The binder covered a surface of a DUF4878 domain-containing protein from Bacteroidota that centred on a helix bearing hydrophobic side chains and the glycine-containing loop after it. Another helix, neighbouring strands and the C-terminal tail completed the site.

Target sequence: MKKIIAIAGAALLFVSCSNGPKNTVQNFTENMAKGKVDEAKKYATESTGKLVDFAASVGGTPIEPNYKFEFIKDSIVDNKAWVKFKNQEGKEEEMQVVKIDGKWLVHIDSKK

Starting minibinder, 63 residues: SINVDELSDEELIERITLYLRLVKKLGISFEEVYEMFKKRAEKLGFFKAIEMFEEIKKEVEAQ

This is the structural model for those sequences.
């Protein structure tokens, strides 16, 4: 009985959290903070996924398992969005997400 | 697995730049990341990459 209730609850959380810019950045940043690199890459563009792989090859990113994503606001224009949030230092940062094939994905680029 | 020896200087600069932008956005200490990067680069003999890292860190911190 508890397992059935937990599964139903998890399904509801998945549906409510899976489709927006906010939820994409939350999943990316929290999985990165937990060292779940393969899971984090599911919320990133292919190029940003390669960046995550490069990071792992040159020393990685330290784990901060106590990090909790803190949303501030987002702005959505067509297939691009910008999510403002507090990062692991408690500082306001902004992360771009792009919509590709119906999915919002984190995109990090230094070339513009 | 990524082979850093096969990267041109321009490619390595770009990847280190993006790596440090990722680190900044996540709010990870640049000092801690530098120690991890340096340790790995020294083990692999990539001393030029350590110098590039220090220069790029200053640029990203200024943003």
């Amino acid at each position: 009985m508890k397992k059935i209730i937990a599964i139903a609850g998890a399904a509801l959380l998945f549906v409510s959290c899976s489709n927006g810019p906010k939820n994409t950045v939350q999943n990316f940043t929290e999985n990165m903070a937990k060292g779940k690199v393969d899971e984090a890459k599911k919320y990133a563009t292919e190029s940003t996924g390669k960046l995550v792989d490069f990071a792992a090859s040159v020393g990685g990113t330290p784990i901060e398992p106590n990090y909790k994503f803190e949303f501030i606001k987002d702005s959505i224009v067509d297939n691009k969005a910008w999510v403002k949030f507090k990062n692991q230092e408690g500082k306001e940062e902004e992360m771009q997400v792009v919509k590709i094939d119906g999915k919002w994905l984190v995109h990090i680029d230094s070339k513009k | 697995s990524i082979n850093v020896d096969e990267l041109s200087d321009e490619e390595l600069i770009e990847r280190i730049t993006l790596y440090l932008r990722l680190v900044k956005k996540l709010g990870i200490s640049f000092e801690e990341v530098y120690e991890m990067f340096k340790k790995r680069a020294e083990k692999l003999g990539f001393f030029k990459a350590i110098e590039m890292f220090e220069e790029i860190k200053k640029e990203v911190e200024a943003q």

From the binder's first helix, Leu18, Tyr19, Leu22 and Leu26 lay across a patch that included target Phe28, Met32, Leu51, Phe54 and Ile108. Its second helix covered the target from Ser57 to Pro62. All structures and outcomes described here were computed, not measured. Each step mutated the baseline, meaning the best binder design up to that point, and was compared with it.

## Step 1

Mutating leucine 18 to methionine, tyrosine 19 to threonine and leucine 22 to lysine was predicted to be very harmful. The variant could not be placed reliably on the target, so its contacts were unknown. Binder Leu22 had rested among target Phe28, Leu51 and Ile108, where a charge would plausibly be costly, but the other mutations also altered the first helix's binding face.

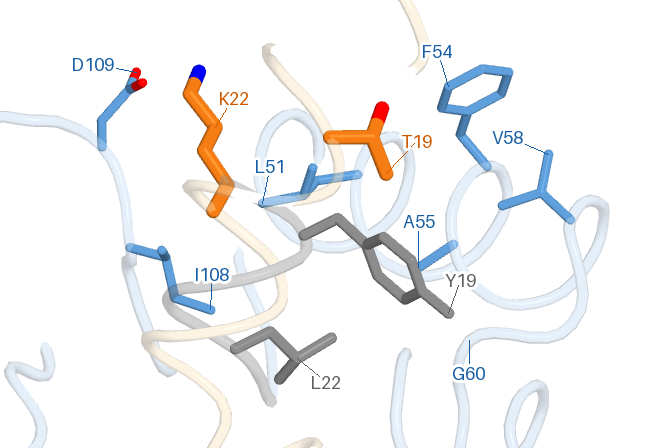
Tyrosine 19 to threonine and leucine 22 to lysine, with old side chains gray, new ones orange and target residues, including Leu51, Phe54 and Ile108, blue. The close-ups each come from a single predicted structure, whose polar contacts are dashed; some don't hold up in repeat predictions, and the text doesn't count them.

## Step 2

Tyrosine 19 to leucine, phenylalanine 37 to valine and arginine 40 to glutamine were together expected to hurt. All three original side chains had met target Val58, which Leu19 no longer reached and Val37 only grazed. Hydrogen bonds to the target backbone at Ser57 and Gly60 also disappeared. Uncovering this helix end from several sides may have been the cost.

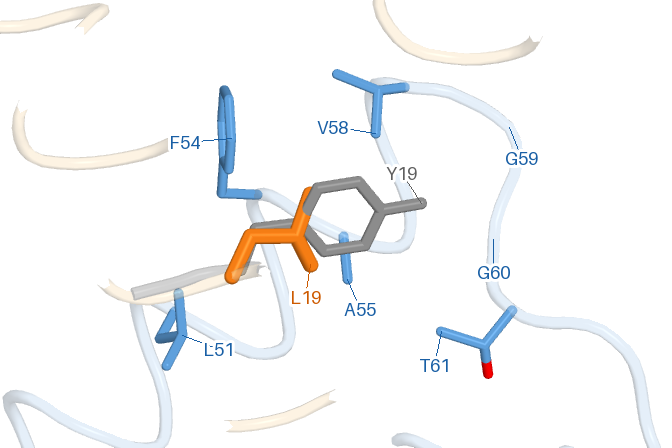
Tyrosine 19 to leucine, beside target Phe54, Ala55, Val58 and Gly60.

## Step 3

Arginine 15 to tyrosine with methionine 36 to leucine was predicted to be helpful, and the pair entered the baseline. On the first helix, Arg15 had touched only target Phe54, whereas Tyr15 also lay against Lys50 and Leu51. An aromatic ring probably suited this hydrophobic patch better than a positive charge near a lysine. On the second helix, Leu36 still met target Gly59 and Pro62, though not Gly60. The two contributions could not be separated.

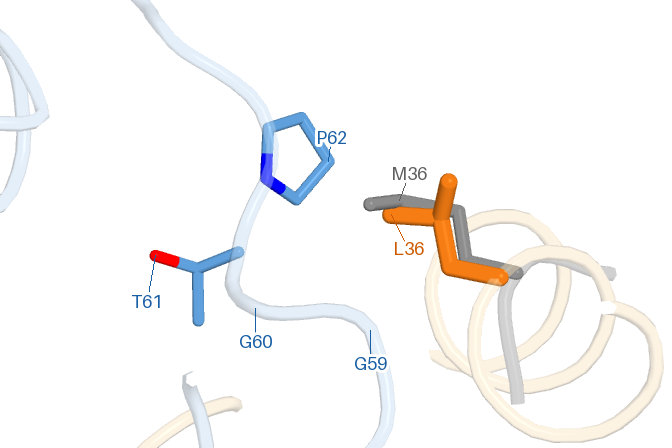
Methionine 36 to leucine, beside the target loop from Gly59 to Pro62.

## Step 4

Changing tyrosine 19 to tryptophan and phenylalanine 37 to isoleucine was expected to hurt, and neither was kept. The larger Trp19 reached target Met32 and Thr61 but gave up Val58 and the hydrogen bond to Gly60. Binder Ile37 scarcely reached target Val58, again suggesting that coverage of this valine mattered.

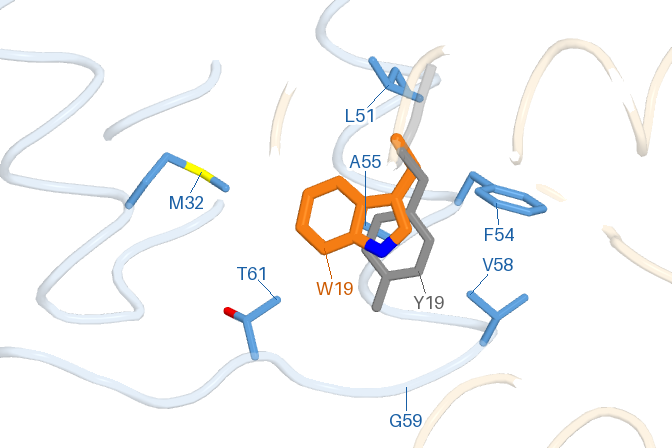
Tyrosine 19 to tryptophan, with target Met32, Phe54, Val58 and Thr61.

## Step 5

Leucine 7 to glycine, paired with glutamate 14 to glutamine, was predicted to be harmful. Binder Leu7 had leaned on target Phe54. Glycine lost that contact, and binder Ser1, Ile2 and Val4 lost contacts too, while Gln14 merely brushed target Ser110. Replacing a hydrophobic side chain with flexible glycine may have loosened the binder's N-terminal loop.

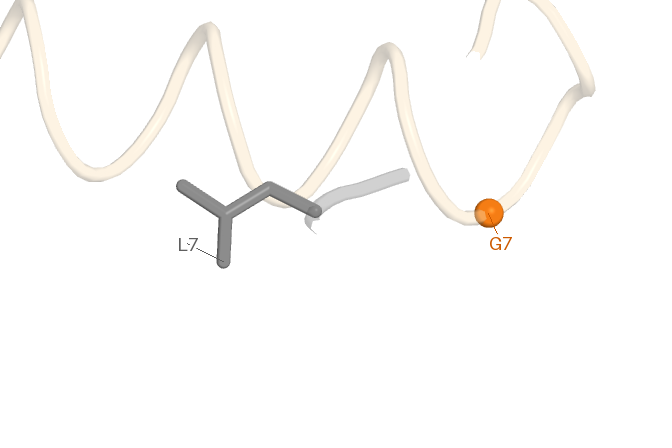
Leucine 7 to glycine, with the old binder laid onto the new pose and no target residue near enough to draw.

## Step 6

On its own, leucine 26 to methionine was expected to hurt. At the end of the first helix, Met26 preserved leucine's contacts with target Thr29 and Met32 and its backbone hydrogen bond to Gln88, and extended to Ala33, Pro62 and Tyr67. However, binder Tyr19, Leu22 and Ile28 parted from target Val58, Leu51 and Thr61, respectively. The longer side chain may have gained reach at the expense of packing elsewhere.

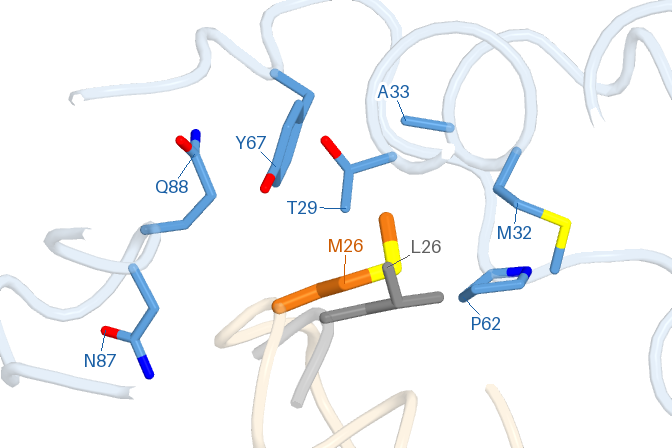
Leucine 26 to methionine, among target Thr29, Met32, Ala33 and Tyr67.

## Step 7

The combination of leucine 26 to glutamine and leucine 36 to tyrosine was predicted to be harmful, so both leucines stayed. Gln26 retained target Met32 and the backbone bond to Gln88 but lost Thr29, while Tyr36 retained target Pro62 but lost Gly59. A polar amide and a bulky ring may each have fitted less closely than leucine.

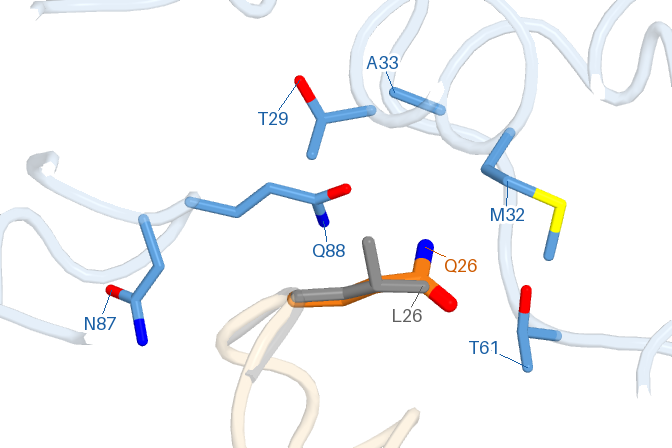
Leucine 26 to glutamine, near target Thr29, Met32 and Gln88.

## Step 8

Alanine 41 to methionine was expected to help and was carried forward. The alanine, on the second helix, had made no lasting contact, whereas methionine reached target Val58. Binder Val4 also gained contact with that valine, although Ser1 lost its hydrogen bond to target Asp53. The benefit of this single mutation probably came from burying the hydrophobic valine more fully.

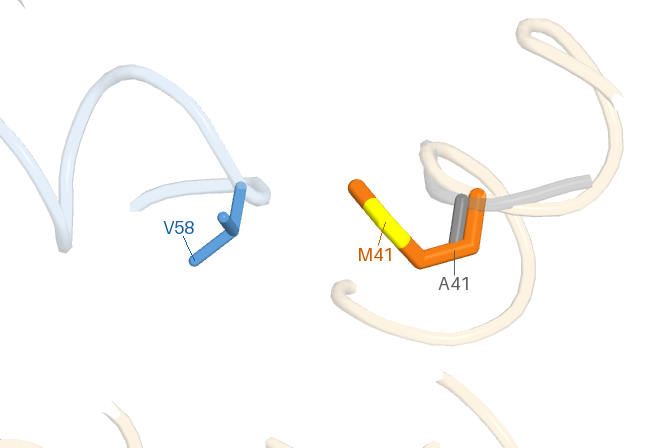
Alanine 41 to methionine, next to target Val58.

## Step 9

Mutating leucine 36 to arginine was predicted to be harmful. Arg36 formed a hydrogen bond to the backbone of target Gly59 but left Pro62, and binder Ile28 and Glu32 lost contacts with the same target loop. A polar bond, which must compete with water, apparently did not repay the lost packing around the proline ring.

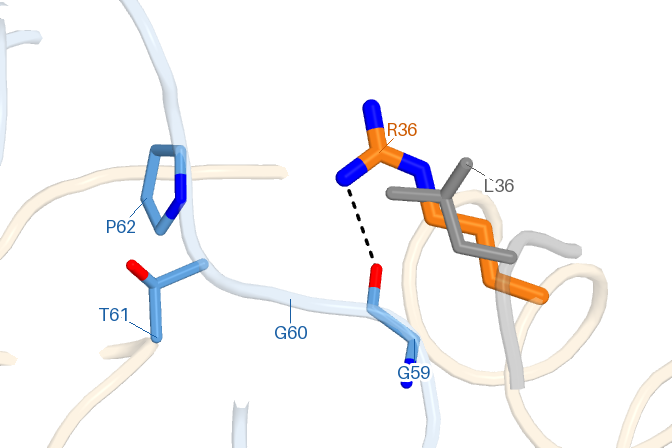
Leucine 36 to arginine, alongside target Gly59, Gly60, Thr61 and Pro62.

## Step 10

Aspartate 5 to glutamate, phenylalanine 46 to methionine and glutamine 63 to glutamate were jointly predicted to be helpful, and all joined the baseline. None of these loop positions held a steady target contact before or after. Elsewhere, binder Ser1 regained its bond to target Asp53, and binder Tyr19 reached target Thr61. The contacts offered no direct explanation for the gain.

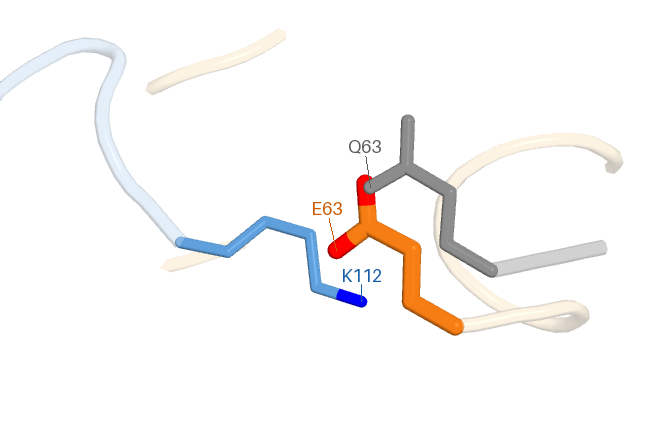
Glutamine 63 to glutamate, with target Lys112.

## Step 11

Together, isoleucine 2 to histidine, lysine 25 to methionine and leucine 26 to glycine were expected to hurt greatly. His2 lost isoleucine's packing against target Phe54. Met25 still met target Met95 and added Ile108, but could not make lysine's hydrogen bond to the Glu94 backbone. Gly26, lacking a side chain, abandoned target Thr29 and Met32. That vacancy was a plausible cause, though it was not tested alone.

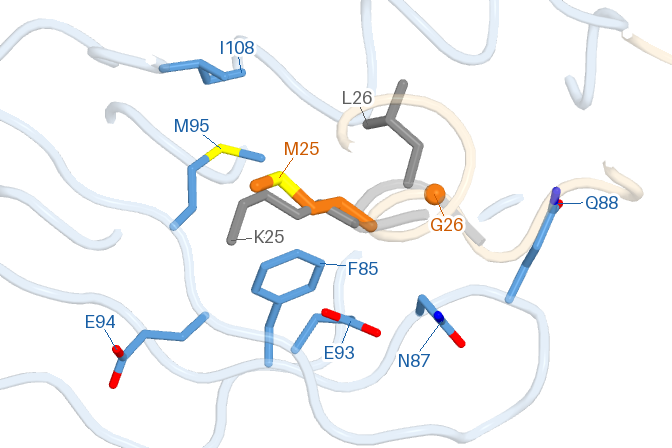
Lysine 25 to methionine and leucine 26 to glycine, near target Asn87, Gln88, Glu94 and Met95.

## Step 12

Lysine 25 to histidine, glycine 27 to histidine and valine 33 to asparagine were predicted to be very harmful as a set. Each new residue made a hydrogen bond, to target Glu93, Glu89 and the Gly60 backbone, respectively. However, the lysine's bonds to target Asn87 and Glu94 vanished, and binder Ile28 came away from target Thr61 and Pro62. The new polar contacts seemingly could not offset a disturbed fit around the turn between the binder's helices.

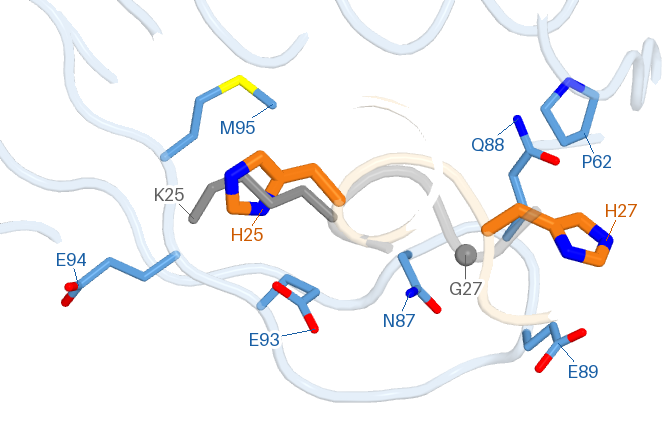
Lysine 25 to histidine and glycine 27 to histidine, with target Pro62, Glu89, Glu93 and Met95.

## Step 13

Glycine 27 to serine was expected to hurt. In the binder's turn, glycine had only skimmed the target, while serine met target Pro62 and Gln88 and hydrogen-bonded to Glu89. Meanwhile, binder Lys25 lost its backbone bond to target Asn87, and binder Tyr19 and Ile28 left target Thr61. Glycine adopts backbone angles that other residues resist, and the turn may have depended on that freedom.

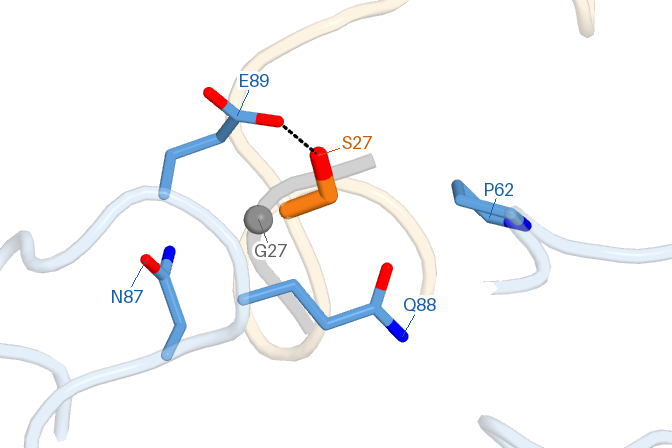
Glycine 27 to serine, beside target Pro62, Asn87, Gln88 and Glu89.

## Step 14

The single mutation of phenylalanine 37 to lysine was predicted to be severely harmful. Lys37 still touched target Val58 and added hydrogen bonds to the backbone of Ala55, Val58 and Gly60. Binder Tyr19, however, lost target Val58, and binder Ile28 lost target Thr61. Removing the ring and drawing a charge out of water probably cost more than those bonds returned.

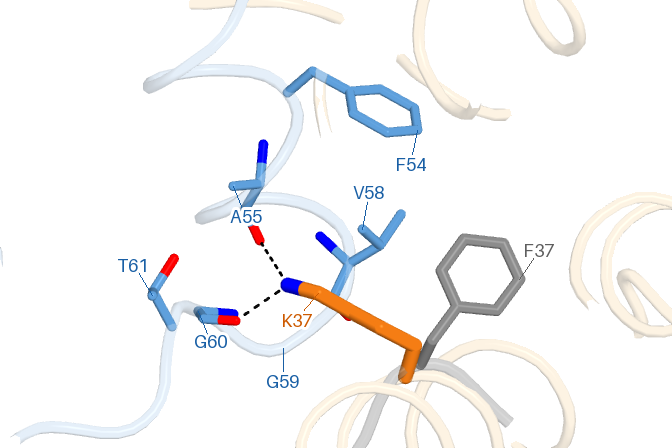
Phenylalanine 37 to lysine, near target Ala55, Val58 and Gly60.

## Step 15

Lysine 25 to methionine with leucine 26 to methionine was predicted to be harmless but no real improvement, leaving the baseline unchanged. Met25 lost the bond to target Glu94 yet kept the Met95 contact and the backbone bond to Asn87, suggesting that lysine's charge was dispensable here. Met26 again reached target Ala33 and Tyr67. Unlike in step 6, binder Tyr19 and Ile28 kept their contacts, which might explain why the pair was tolerated.

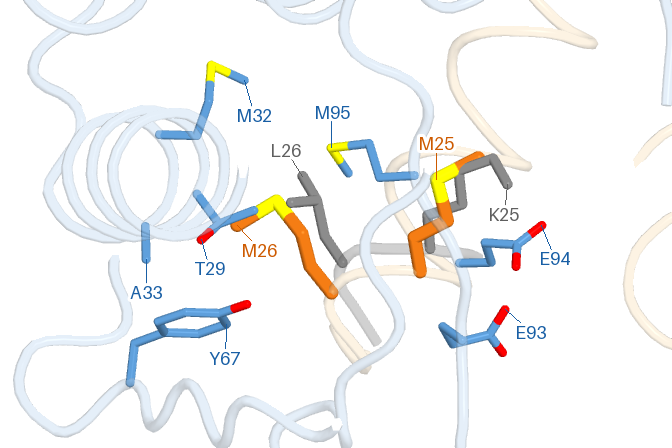
Leucine 26 to methionine and lysine 25 to methionine, with target Met32, Tyr67, Glu94 and Met95.

## Step 16

Changing tyrosine 15 to leucine, leucine 18 to phenylalanine and isoleucine 28 to threonine was expected to hurt badly. Leu15 lost target Leu51, and Thr28 lost target Thr61. The larger Phe18 reached target Thr48, Val52 and Ile108 but left Asp109, and binder Arg21 lost its bond to the backbone of target Ser110. The ring may have shifted the target's tail while the smaller residues thinned the packing.

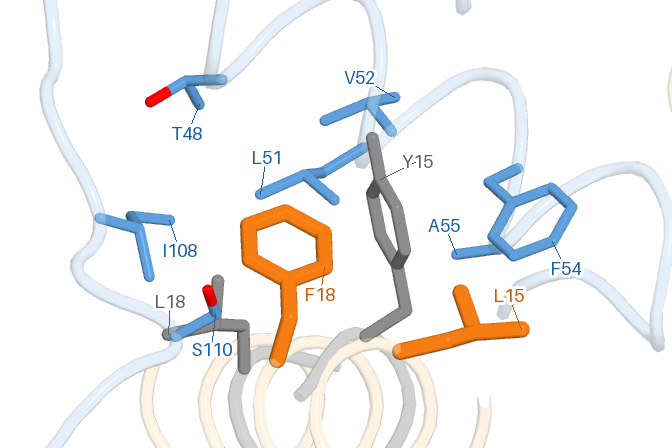
Leucine 18 to phenylalanine and tyrosine 15 to leucine, among target Leu51, Phe54, Ile108 and Ser110.

## Step 17

Tyrosine 19 to phenylalanine, leucine 26 to phenylalanine and arginine 40 to threonine were predicted to be highly harmful. No dependable model of the complex emerged, so the cause stayed uncertain. Phe19 lacked the hydroxyl for bonding to target Gly60, Phe26 may have crowded target Thr29 and Met32, and Thr40 was probably too short to reach target Ser57.

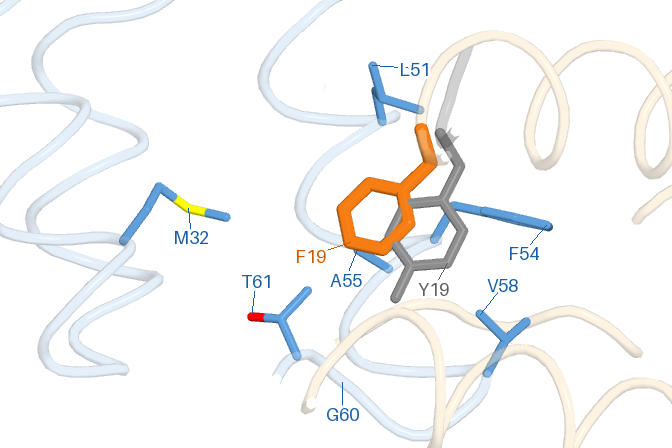
Tyrosine 19 to phenylalanine, with the variant laid onto the earlier design's pose near target Phe54, Val58 and Gly60.

## Step 18

Made alone, tyrosine 19 to leucine was predicted to be essentially neutral, and the baseline was retained. Leu19 stayed against target Phe54 and Ala55 but lost Val58, Thr61 and the hydrogen bond to Gly60, so that bond appeared unnecessary in this background. This pointed toward the mutations at binder positions 37 and 40 as the trouble in step 2, although the baseline had since gained extra coverage of target Val58 that may have cushioned the change.

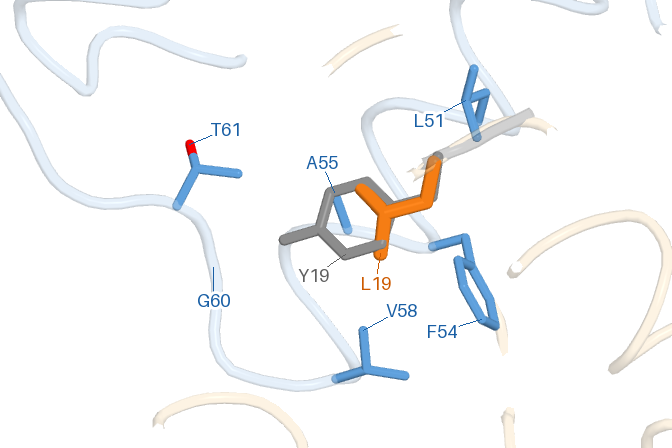
Tyrosine 19 to leucine, with target Phe54, Ala55, Val58 and Thr61.

## The final design

The best design was the baseline set in step 10, which was predicted to bind far better than the start. It carried arginine 15 to tyrosine, methionine 36 to leucine, alanine 41 to methionine, aspartate 5 to glutamate, phenylalanine 46 to methionine and glutamine 63 to glutamate, and its interface was modelled with confidence.

Final sequence: SINVEELSDEELIEYITLYLRLVKKLGISFEEVYELFKKRMEKLGMFKAIEMFEEIKKEVEAE

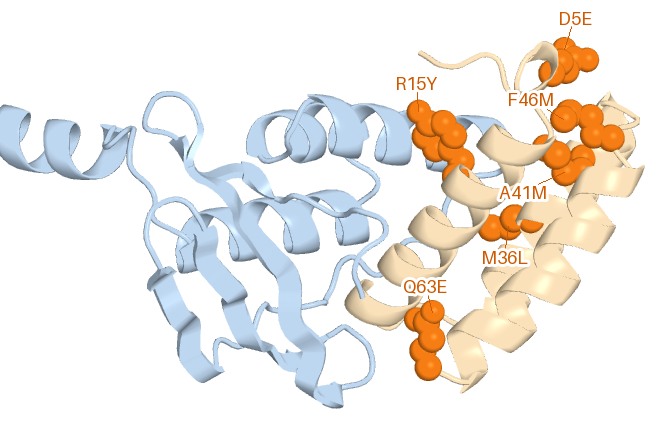
The whole final complex, with the target pale blue, the binder pale orange and side chains that differ from the start as orange spheres.

The predictions favored continuous hydrophobic coverage of target Leu51, Phe54 and Val58. On the binder's first helix, this meant tyrosine at 15, leucines at 18 and 22, and either tyrosine or leucine at 19, supported by Ile2, Val4 and Leu7 in the N-terminal loop. On the second helix, Phe37 and Met41 covered target Val58, while binder Arg40 bonded to the backbone of target Ser57. Only the long nonpolar side chain at 41 was predicted to help in isolation.

Around the binder's turn, the predictions favored lysine at 25 and leucine at 26, or methionine at both, followed by glycine at 27. Aliphatic side chains at binder positions 28 and 36 suited target Thr61 and Pro62.

They disfavored positive charges in place of hydrophobic residues at 36 and 37 and a side chain at 27. Less certainly, because other mutations came with them, they also disfavored lysine at 22, glycine at 7 or 26, smaller residues at 37 and bulkier rings at 18, 19, 26 or 36. Added hydrogen bonds were repeatedly predicted to be a poor exchange for the packing already in place.